The target was an archaeal Roadblock/LAMTOR2 domain-containing protein: MSSRKSTKVALEEILLELEKSDPDIEASALVRRDGLIMAAALPEGIDKTLVAAMTAAVLNIGSRALEELKRGSLKELLVRGENGLICIMRATSDSVLSTIVRSEANIGLVLVEMRKAVQKISQILT

The starting binder was an antibody Fv: VH: QVQLQESGPGLVKPSQTLSLTCTVSGGSISSSSYYWSWIRQPPGKGLEWIGVITYGGSTLYSPSLKSRVSISWDTSKNQFSLKLSSVTPADTAVYYCARLSEINESYVYDYWGQGTMVTVSS VL: QSALTQPPSVSGTPGQSVTISCAGANNRLRNINYISWYQQLPGTAPKLMIYKASTRPSGIPDRFSGSKSGNTASLTISGLQAEDEADYYCASRAGAYTYVFGTGTKLTVL

Co-folded model of the target and the binder:
């Protein structure tokens, strides 16, 4: 049987392994900067198109702020709410990894696991 | 048409490892459309989800069984397998293999094996 | 793993309607809009009857219907027939790919 996987399948497997590696990571998606979803591991009923659009919007505002203040390219962005966090990390020049994270999470460990995931994503996309 | 069939010993002694194989016909287990699961049912009791293997080979397990369970596959034989270590009589059940499929953005079990009874007894 | 709670048994006579409840169907990890229902006839593997709370797969009679209210999903069987005597399970995905079955309901047709 063929051992080749589509890019989408390979990316989805990376997202599943990320969520498995840290139980505080409850959902994840890989999103292009133009707002298109490339892969997702989201609970049923979450609107993938809305997640992608919101991620892109937040990314654009954060990147613009860093550019204007001469702080370089965006590497990661954290949005903390009352009931959890959204963590966004640059995966390639045109894509970001987004995670939904529990309030009680060790963010340092979450970011370590996300960095491992984006390295794997970058290898697939280049 | 896809068919699933469980095979393995019907009697296992306590503390041993329970080992079952599901043979899939009429479709490939490495197809990107489906995931593959083990589900069990103790006599007279309800269904208990054990775990799943994805078409990429990644596994996810029930938290209650995670420390004792392993699911693997052999794509050349179109089979996937269950190992459950350190069994006790509480592991006596009918064991089903099943296919997880996405229908209109919902994940459901659409094909099941016939089930195989495994008894754990000295 | 947290249970989807069903009554242990329900009964009815031919031609009646019966309803089986499934509590705990909506939480942070479970979405009631995606509850499924399975029928298990004696000695057989489960069969999908309802998915997405209220949608019937092809070949399932319209006397099987699903509904939801708050944190509870329900399966209603109208025009009850002797062959409907079976065990019924609700089920839900929890998070991305873990799956949970309800405690099960034995339906007896008198």
């Amino acid at each position: 049987m063929s051992s080749r996987k589509s890019t989408k399948v390979a990316l989805e497997e990376i997202l599943l392994e990320l969520e498995k590696s840290d139980p505080d990571i409850e959902a994840s998606a890989l999103v292009r900067r133009d707002g298109l979803i490339m892969a997702a591991a989201l609970p049923e009923g979450i609107d993938k198109t809305l997640v992608a659009a919101m991620t892109a919007a937040v990314l654009n505002i954060g990147s613009r702020a860093l550019e204007e203040l001469k702080r370089g390219s965006l590497k990661e962005l954290l949005v903390r709410g009352e009931n959890g966090l959204i963590c966004i990390m640059r995966a390639t020049s045109d894509s970001v990894l987004s995670t939904i994270v529990r309030s009680e999470a060790n963010i340092g460990l979450v970011l370590v696991e996300m960095r491992k995931a984006v390295q794997k994503i970058s290898q697939i996309l280049t | 048409q896809v068919q699933l069939q469980e095979s393995g010993p019907g009697l296992v002694k306590p503390s041993q490892t329970l080992s079952l194989t599901c043979t899939v016909s009429g479709g490939s287990i490495s197809s990107s459309s489906y995931y593959w699961s083990w589900i069990r049912q103790p006599p007279g009791k309800g269904l208990e989800w054990i775990g799943v293997i994805t078409y990429g080979g990644s596994t996810l397990y029930s938290p209650s069984l995670k420390s004792r369970v392993s699911i693997s596959w052999d794509t050349s034989k179109n089979q996937f397998s269950l190992k459950l270590s350190s069994v006790t009589p509480a592991d006596t059940a009918v064991y089903y293999c099943a296919r997880l499929s996405e229908i209109n953005e919902s994940y459901v079990y659409d094909y099941w094996g016939q089930g195989t009874m495994v008894t754990v007894s000295s | 793993q947290s249970a989807l709670t069903q009554p242990p048994s329900v009964s009815g006579t031919p031609g009646q309607s019966v309803t089986i409840s499934c509590a705990g169907a909506n939480n942070r990890l479970r979405n009631i809009n995606y509850i499924s229902w399975y029928q298990q006839l004696p000695g057989t593997a489960p069969k999908l009857m309802i998915y997405k709370a209220s949608t019937r797969p092809s070949g399932i009679p319209d006397r099987f219907s699903g509904s939801k209210s708050g944190n509870t999903a329900s399966l209603t069987i109208s025009g009850l027939q002797a062959e409907d005597e079976a065990d019924y399970y609700c089920a839900s995905r929890a998070g991305a790919y873990t799956y949970v079955f309800g405690t099960g309901t034995k339906l007896t047709v008198l």

Residues are numbered sequentially along each chain. The site combined a helical stretch of the target, from Val9 to Lys20, with strand residues Glu26 and Ala41 and the loop from Leu42 to Gly45. It was rich in glutamates. At the start, heavy-chain CDR-H2 lay along the helix, light-chain Arg28 formed a salt bridge with target Glu26, and both chains met the loop around target Glu44.

All structures and binding changes here were computed with a model that scores predicted interfaces, and none was measured.

## Design 1

Light-chain Tyr34 to Phe and Ala96 to Ser together improved predicted binding. In CDR-L1, Phe34 rested against target Glu44 and Gly45 as the tyrosine had. In CDR-L3, Ala96 had only packed against target Ala41, whereas Ser96 hydrogen-bonded to that residue's backbone and to target Glu19. The new hydroxyl was a plausible source of the gain, though neither swap was tested alone. This became the working design.

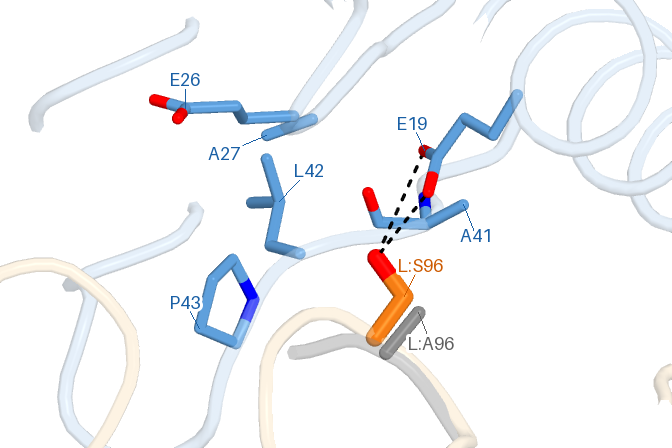
Light-chain Ala96 to Ser near target Glu19 and Ala41, with the old side chain gray, the new one orange and target residues blue. Here and below, any dashes link polar atoms that lie close in one sampled model; the description keeps to bonds found in a majority of the models.

## Design 2

Heavy-chain Tyr107 to Trp, with light-chain Gly95 to Pro, was predicted to be highly damaging. Tyr107, in CDR-H3, had held target Glu44 through packing and a backbone hydrogen bond, while Gly95 only grazed target Pro43 and Glu44. The variant could not be placed reliably. A bulkier ring or a stiffer CDR-L3 might have been responsible, and both swaps were dropped.

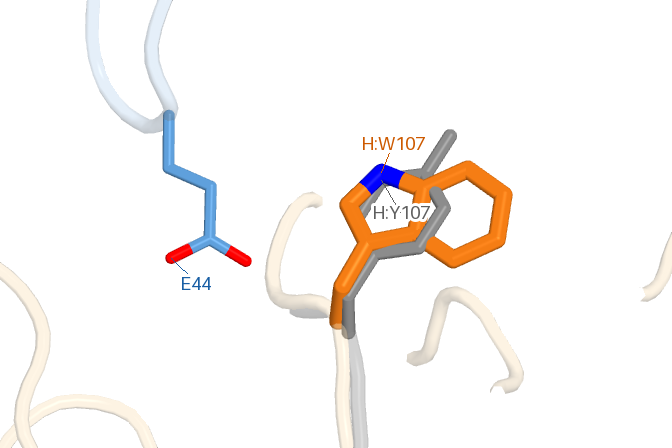
Heavy-chain Tyr107 to Trp beside target Glu44.

## Design 3

The calculation favored heavy-chain Ser32 to Glu with light-chain Gly95 to Arg. Ser32, in CDR-H1, had made no lasting contact, but the longer Glu32 reached target Val9. Arg95 lay against target Glu19, Pro23 and Glu26 and hydrogen-bonded to the Glu19 backbone. The added reach may have outweighed the loss of the bond from light-chain Ser96 to the target Ala41 backbone. Both swaps entered the working design.

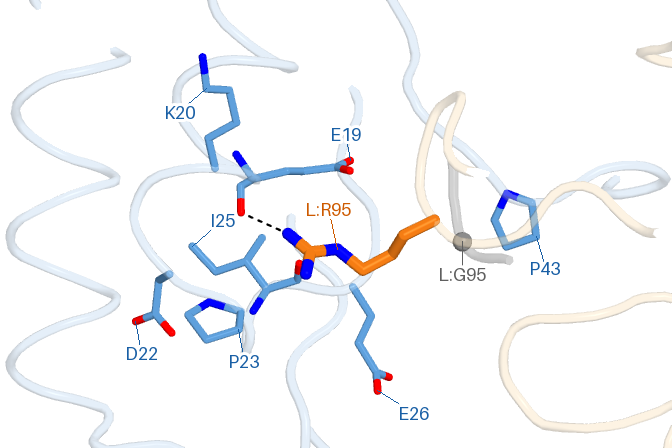
Light-chain Gly95 to Arg near target Glu19, Pro23 and Glu26.

## Design 4

Light-chain Asn31 to Ser and Phe34 to Asn gave a design far inferior by the score. Asn31 had bonded to the backbone of target Glu44, and Phe34 had covered Glu44 and Gly45. Smaller side chains may have left that loop unsupported, but no dependable binding mode emerged to show it. Neither swap was kept.

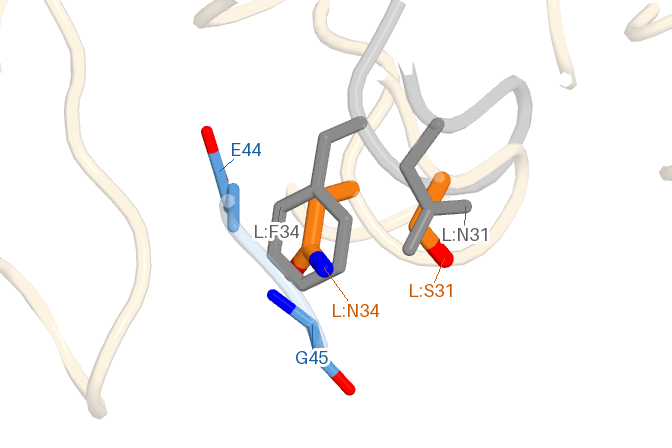
Light-chain Phe34 to Asn and Asn31 to Ser by target Glu44 and Gly45.

## Design 5

With heavy-chain Tyr107 to Arg and light-chain Phe34 to Tyr, predicted binding was essentially unchanged. Arg107 kept the backbone bond to target Glu44 but lost the packing, and formed no salt bridge despite its charge. Tyr34 packed as Phe34 had, while light-chain Arg95 lost its packing on target Glu26. The working design stayed as it was.

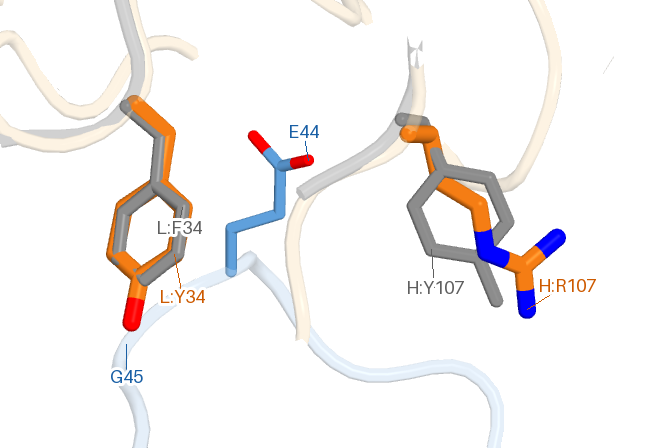
Light-chain Phe34 to Tyr and heavy-chain Tyr107 to Arg by target Glu44 and Gly45.

## Design 6

Heavy-chain Ser30 to Thr and light-chain Ala53 to Leu were predicted to be advantageous. Neither position, in CDR-H1 and CDR-L2 respectively, touched the target consistently before or after, so the contacts did not explain the gain. Both swaps were carried forward.

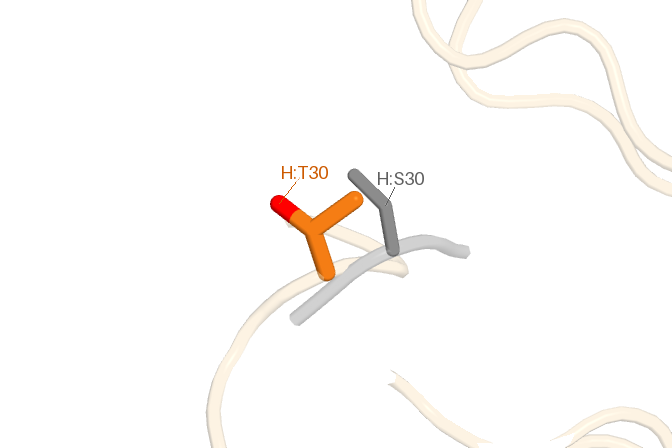
Heavy-chain Ser30 to Thr, with no target residue close enough to be drawn.

## Design 7

Heavy-chain Glu32 to Asp and Thr54 to Pro were strongly disfavored by the calculation. Glu32 had been packing on target Val9 and hydrogen-bonding to Ser6, while Thr54 lightly touched target Glu13 and Leu16. The variant's placement was uncertain. Aspartate may have been too short, or proline may have distorted CDR-H2. Both were discarded.

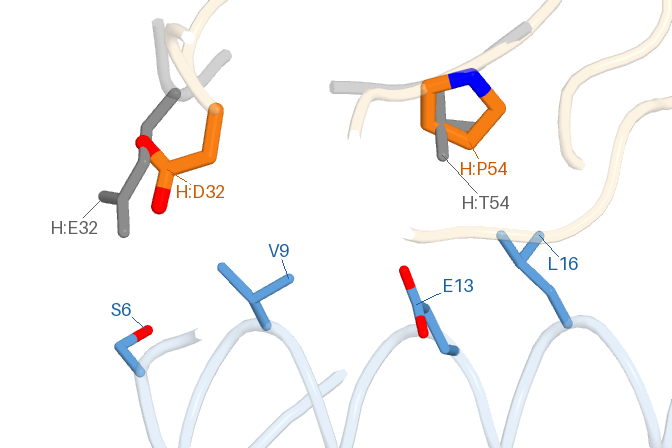
Heavy-chain Glu32 to Asp and Thr54 to Pro, laid onto the earlier pose near target Ser6, Val9, Glu13 and Leu16.

## Design 8

Heavy-chain Leu100 to Glu, with light-chain Arg95 to Gly, was far superior by the score. Position 100, in CDR-H3, made no stable target contact in either form. The return to glycine gave up the arginine's contacts with target Glu19, Pro23 and Ile25, and the antibody shifted on the target.

Heavy-chain Ser58 gained a hydrogen bond to target Glu17, heavy-chain Leu60 settled on target Leu16, and light-chain Ser96 bonded to the target Glu26 backbone. Light-chain Asn31 and Arg93 lost their bonds to the target's loop backbone, and light-chain Tyr97 eased off target Leu16. The new seating may explain the gain, but neither swap could be credited alone. This became the working design.

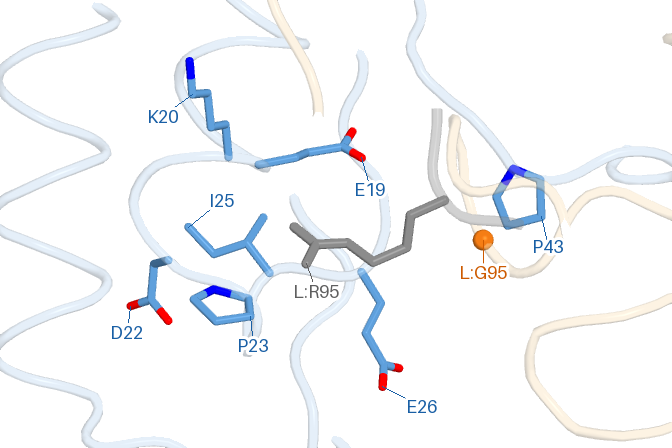
Light-chain Arg95 to Gly near target Glu19, Pro23, Ile25 and Pro43.

## Design 9

Heavy-chain Tyr107 to Arg and light-chain Phe34 to Tyr, tried again on this background, sharply reduced predicted binding. As before, Arg107 kept the backbone bond to target Glu44 without the packing, and Tyr34 sat like Phe34. Light-chain Leu29 also lost its packing on target Glu26. The pair had been tolerated in design 5, so its cost apparently depended on the rest of the antibody or its seating. It was not adopted.

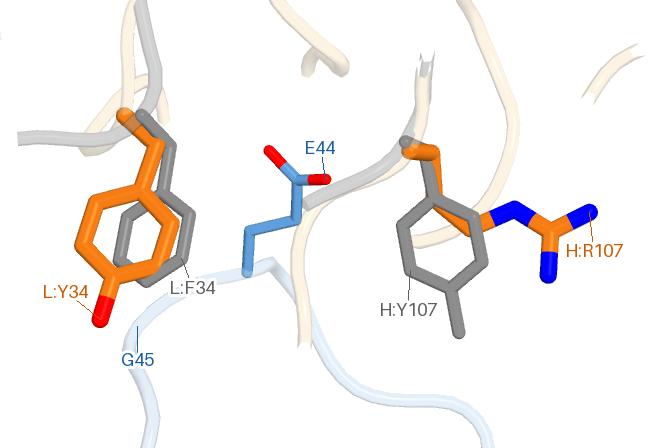
Light-chain Phe34 to Tyr and heavy-chain Tyr107 to Arg next to target Glu44 and Gly45.

## Design 10

Heavy-chain Leu60 to Asp and light-chain Leu29 to Asn were predicted to be very damaging. Leu60 had packed on target Leu16 and Lys20, and Leu29 on target Glu26. Their polar replacements only brushed Lys20 and Glu26. Heavy-chain Ser58 and Thr59 also lost hydrogen bonds to target Glu17 and Lys20, and new packing elsewhere evidently did not compensate. Both leucines were retained.

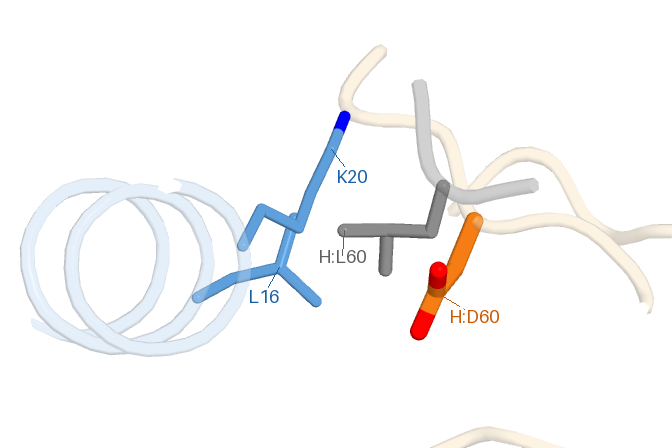
Heavy-chain Leu60 to Asp beside target Leu16 and Lys20.

## Design 11

Predicted binding fell steeply with heavy-chain Gly56 to Ser and light-chain Tyr97 to Trp. Ser56 packed against and hydrogen-bonded to target Glu13, but the glycine's backbone bond to target Lys5 disappeared. Heavy-chain Thr54 and Ser58 also lost bonds to Glu13, suggesting that the new side chain disturbed an existing network. Trp97, like the tyrosine, made only glancing contact. Neither swap was kept.

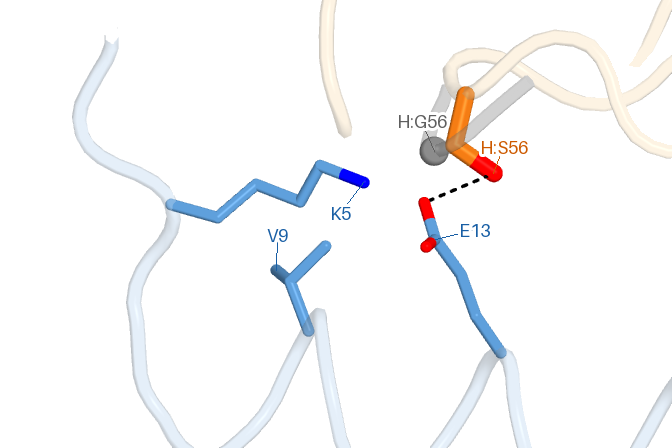
Heavy-chain Gly56 to Ser near target Lys5, Val9 and Glu13.

## Design 12

Heavy-chain Tyr107 to Ser with light-chain Tyr97 to His was markedly inferior by the score. Ser107 kept the backbone bond to target Glu44 and added a side-chain bond, but lost the ring's packing. His97 went from the tyrosine's light touch to packing and hydrogen bonding with target Glu19, while light-chain Ser96 stopped packing on target Ala41. The added bonds apparently did not make up for the lost packing, and the swaps were dropped.

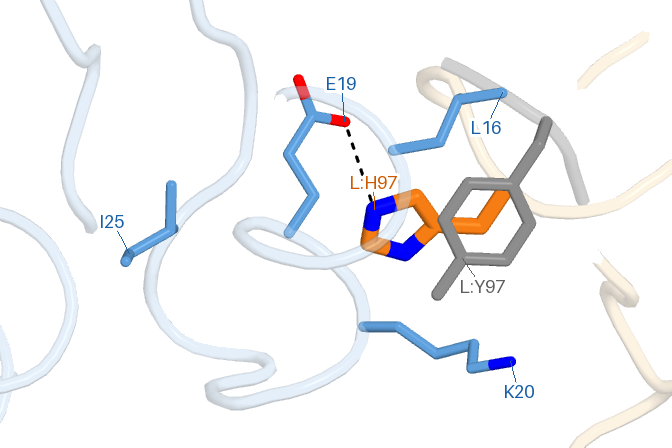
Light-chain Tyr97 to His near target Leu16, Glu19 and Lys20.

## Design 13

The calculation heavily disfavored heavy-chain Ser58 to Asn with light-chain Gly95 to Met. Ser58 had linked target Glu13 and Glu17. Asn58 bonded to Glu13 and Lys20 instead, and heavy-chain Gly56 lost its backbone bond to target Lys5. Met95 merely skimmed the target, offering little in return for what looked like a disturbed CDR-H2. The working design was unchanged.

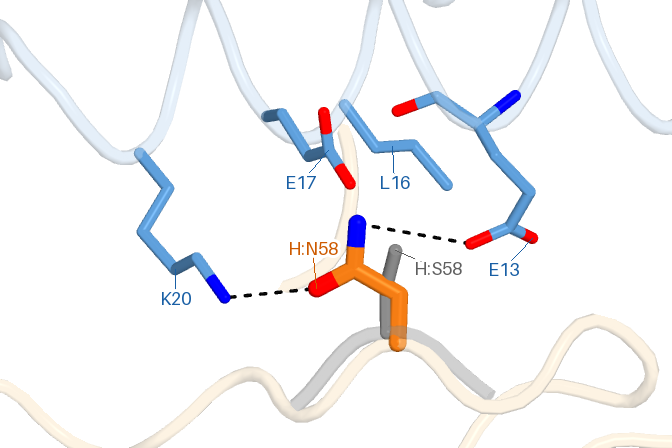
Heavy-chain Ser58 to Asn among target Glu13, Glu17 and Lys20.

## Design 14

Heavy-chain Tyr55 to Glu and light-chain Arg93 to Leu greatly reduced predicted binding. Tyr55 had packed on target Val9 and hydrogen-bonded to Glu12, while Arg93 lay against target Glu44. No trustworthy pose was found. Both swaps made the binder more negative opposite acidic residues, a possible cause, and both were set aside.

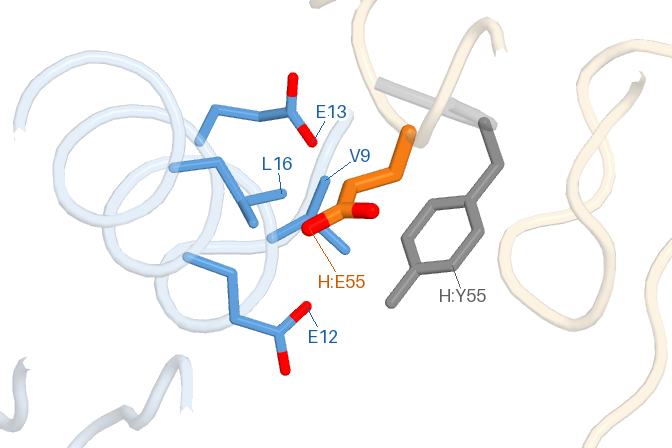
Heavy-chain Tyr55 to Glu, laid onto the earlier pose near target Val9, Glu12 and Glu13.

## Design 15

Heavy-chain Tyr107 to Ser, paired with light-chain Phe34 to Ile, was predicted to be severely damaging. The swaps removed both aromatic rings that had rested on target Glu44, and the model could not settle on a pose. Losing those flat surfaces together may have undermined the hold on the loop. Both rings stayed in the working design.

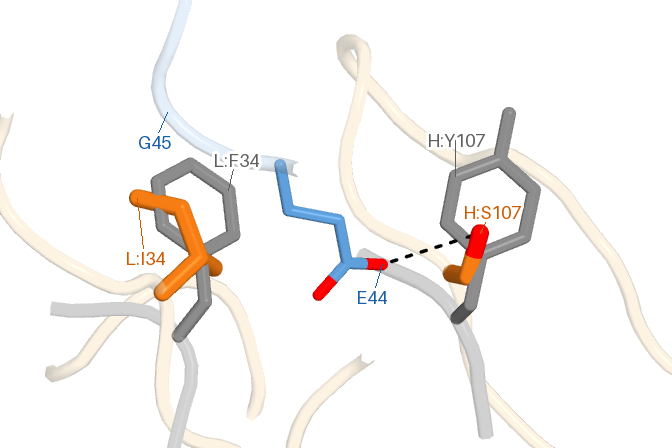
Light-chain Phe34 to Ile and heavy-chain Tyr107 to Ser by target Glu44 and Gly45.

## Design 16

Heavy-chain Ser58 to Asn with light-chain Leu29 to Asn was inferior by the score. Asn58 again bonded to target Glu13 and Lys20, and packed on Glu17 without the serine's hydrogen bond. Asn29 only grazed target Glu26, where the leucine had packed. Either loss could have mattered, even though light-chain Tyr97 regained target Leu16. Neither swap was adopted.

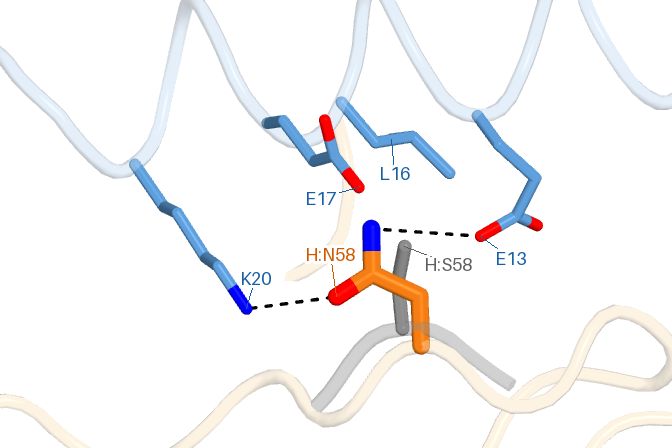
Heavy-chain Ser58 to Asn near target Glu13, Leu16, Glu17 and Lys20.

## Design 17

Heavy-chain Ser106 to Asn and light-chain Ser96 to Leu were strongly disfavored. Asn106, in CDR-H3, turned a faint contact with target Glu44 into a hydrogen bond. Leu96 packed on target Glu19 and Ala41 through Pro43, but could not replace the serine's bonds to Glu19 and the Glu26 and Ala41 backbones. Heavy-chain Ser58 and Thr59 also lost bonds to the helix, suggesting that the disturbance spread across the interface. The swaps were dropped.

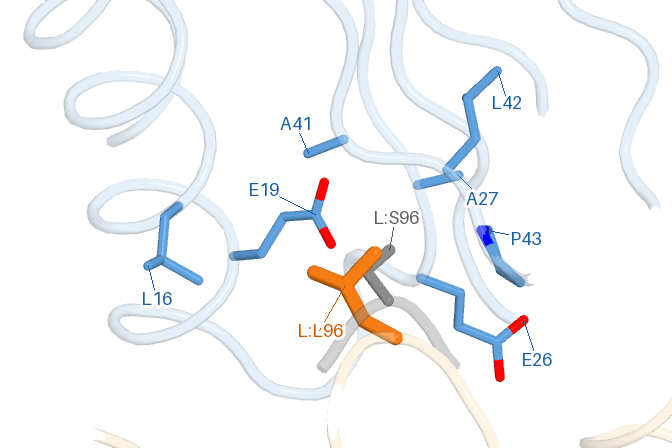
Light-chain Ser96 to Leu among target Glu19, Glu26, Ala41 and Leu42.

## The resulting antibody

Design 8 was the best overall, far superior to the start by the score and with a confidently predicted interface. It carried heavy-chain Ser30 to Thr, Ser32 to Glu and Leu100 to Glu, and light-chain Tyr34 to Phe, Ala53 to Leu and Ala96 to Ser.

Its sequence was: VH: QVQLQESGPGLVKPSQTLSLTCTVSGGSITSESYYWSWIRQPPGKGLEWIGVITYGGSTLYSPSLKSRVSISWDTSKNQFSLKLSSVTPADTAVYYCARESEINESYVYDYWGQGTMVTVSS VL: QSALTQPPSVSGTPGQSVTISCAGANNRLRNINFISWYQQLPGTAPKLMIYKLSTRPSGIPDRFSGSKSGNTASLTISGLQAEDEADYYCASRAGSYTYVFGTGTKLTVL

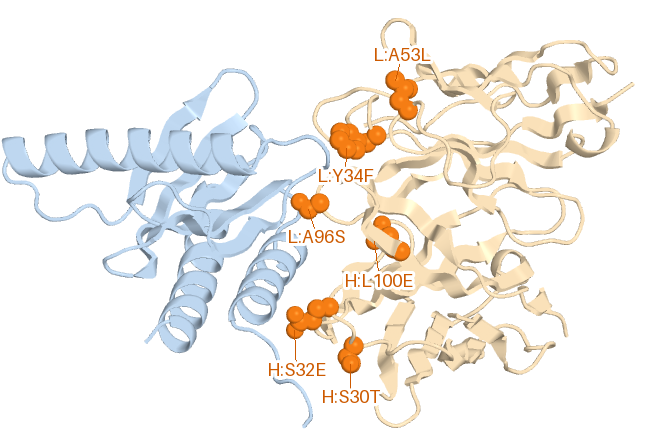
The whole final complex, with the target pale blue, the binder pale orange and side chains that differ from the start as orange spheres.

## What the predictions favor

Because swaps came in pairs, preferences at single positions remain inferences. Along the target helix, the predictions favored an intact heavy-chain CDR-H2. That meant Tyr55 against target Val9 and Glu12, Gly56 with its backbone bond to Lys5, small hydroxyl residues at 54, 58 and 59 for Glu13, Glu17 and Lys20, and hydrophobic Leu60 over Leu16 and Lys20. Heavy-chain Glu32 added reach to target Val9.

Around target Glu44, they favored aromatic rings at heavy-chain 107 and light-chain 34, alongside light-chain Arg93. Target Glu26 was served by a salt bridge from light-chain Arg28 and packing from Leu29. Light-chain 96 suited a small hydrogen-bonding side chain that could meet target Glu19 and the nearby strand backbones, with glycine beside it at 95 in the final pose.

The predictions argued against designs that put proline into these loops, enlarged heavy-chain Gly56 or Ser58, or traded packing rings and leucines for small polar residues. Neither an extra hydrogen bond nor extra positive charge guaranteed a predicted gain on this acidic surface.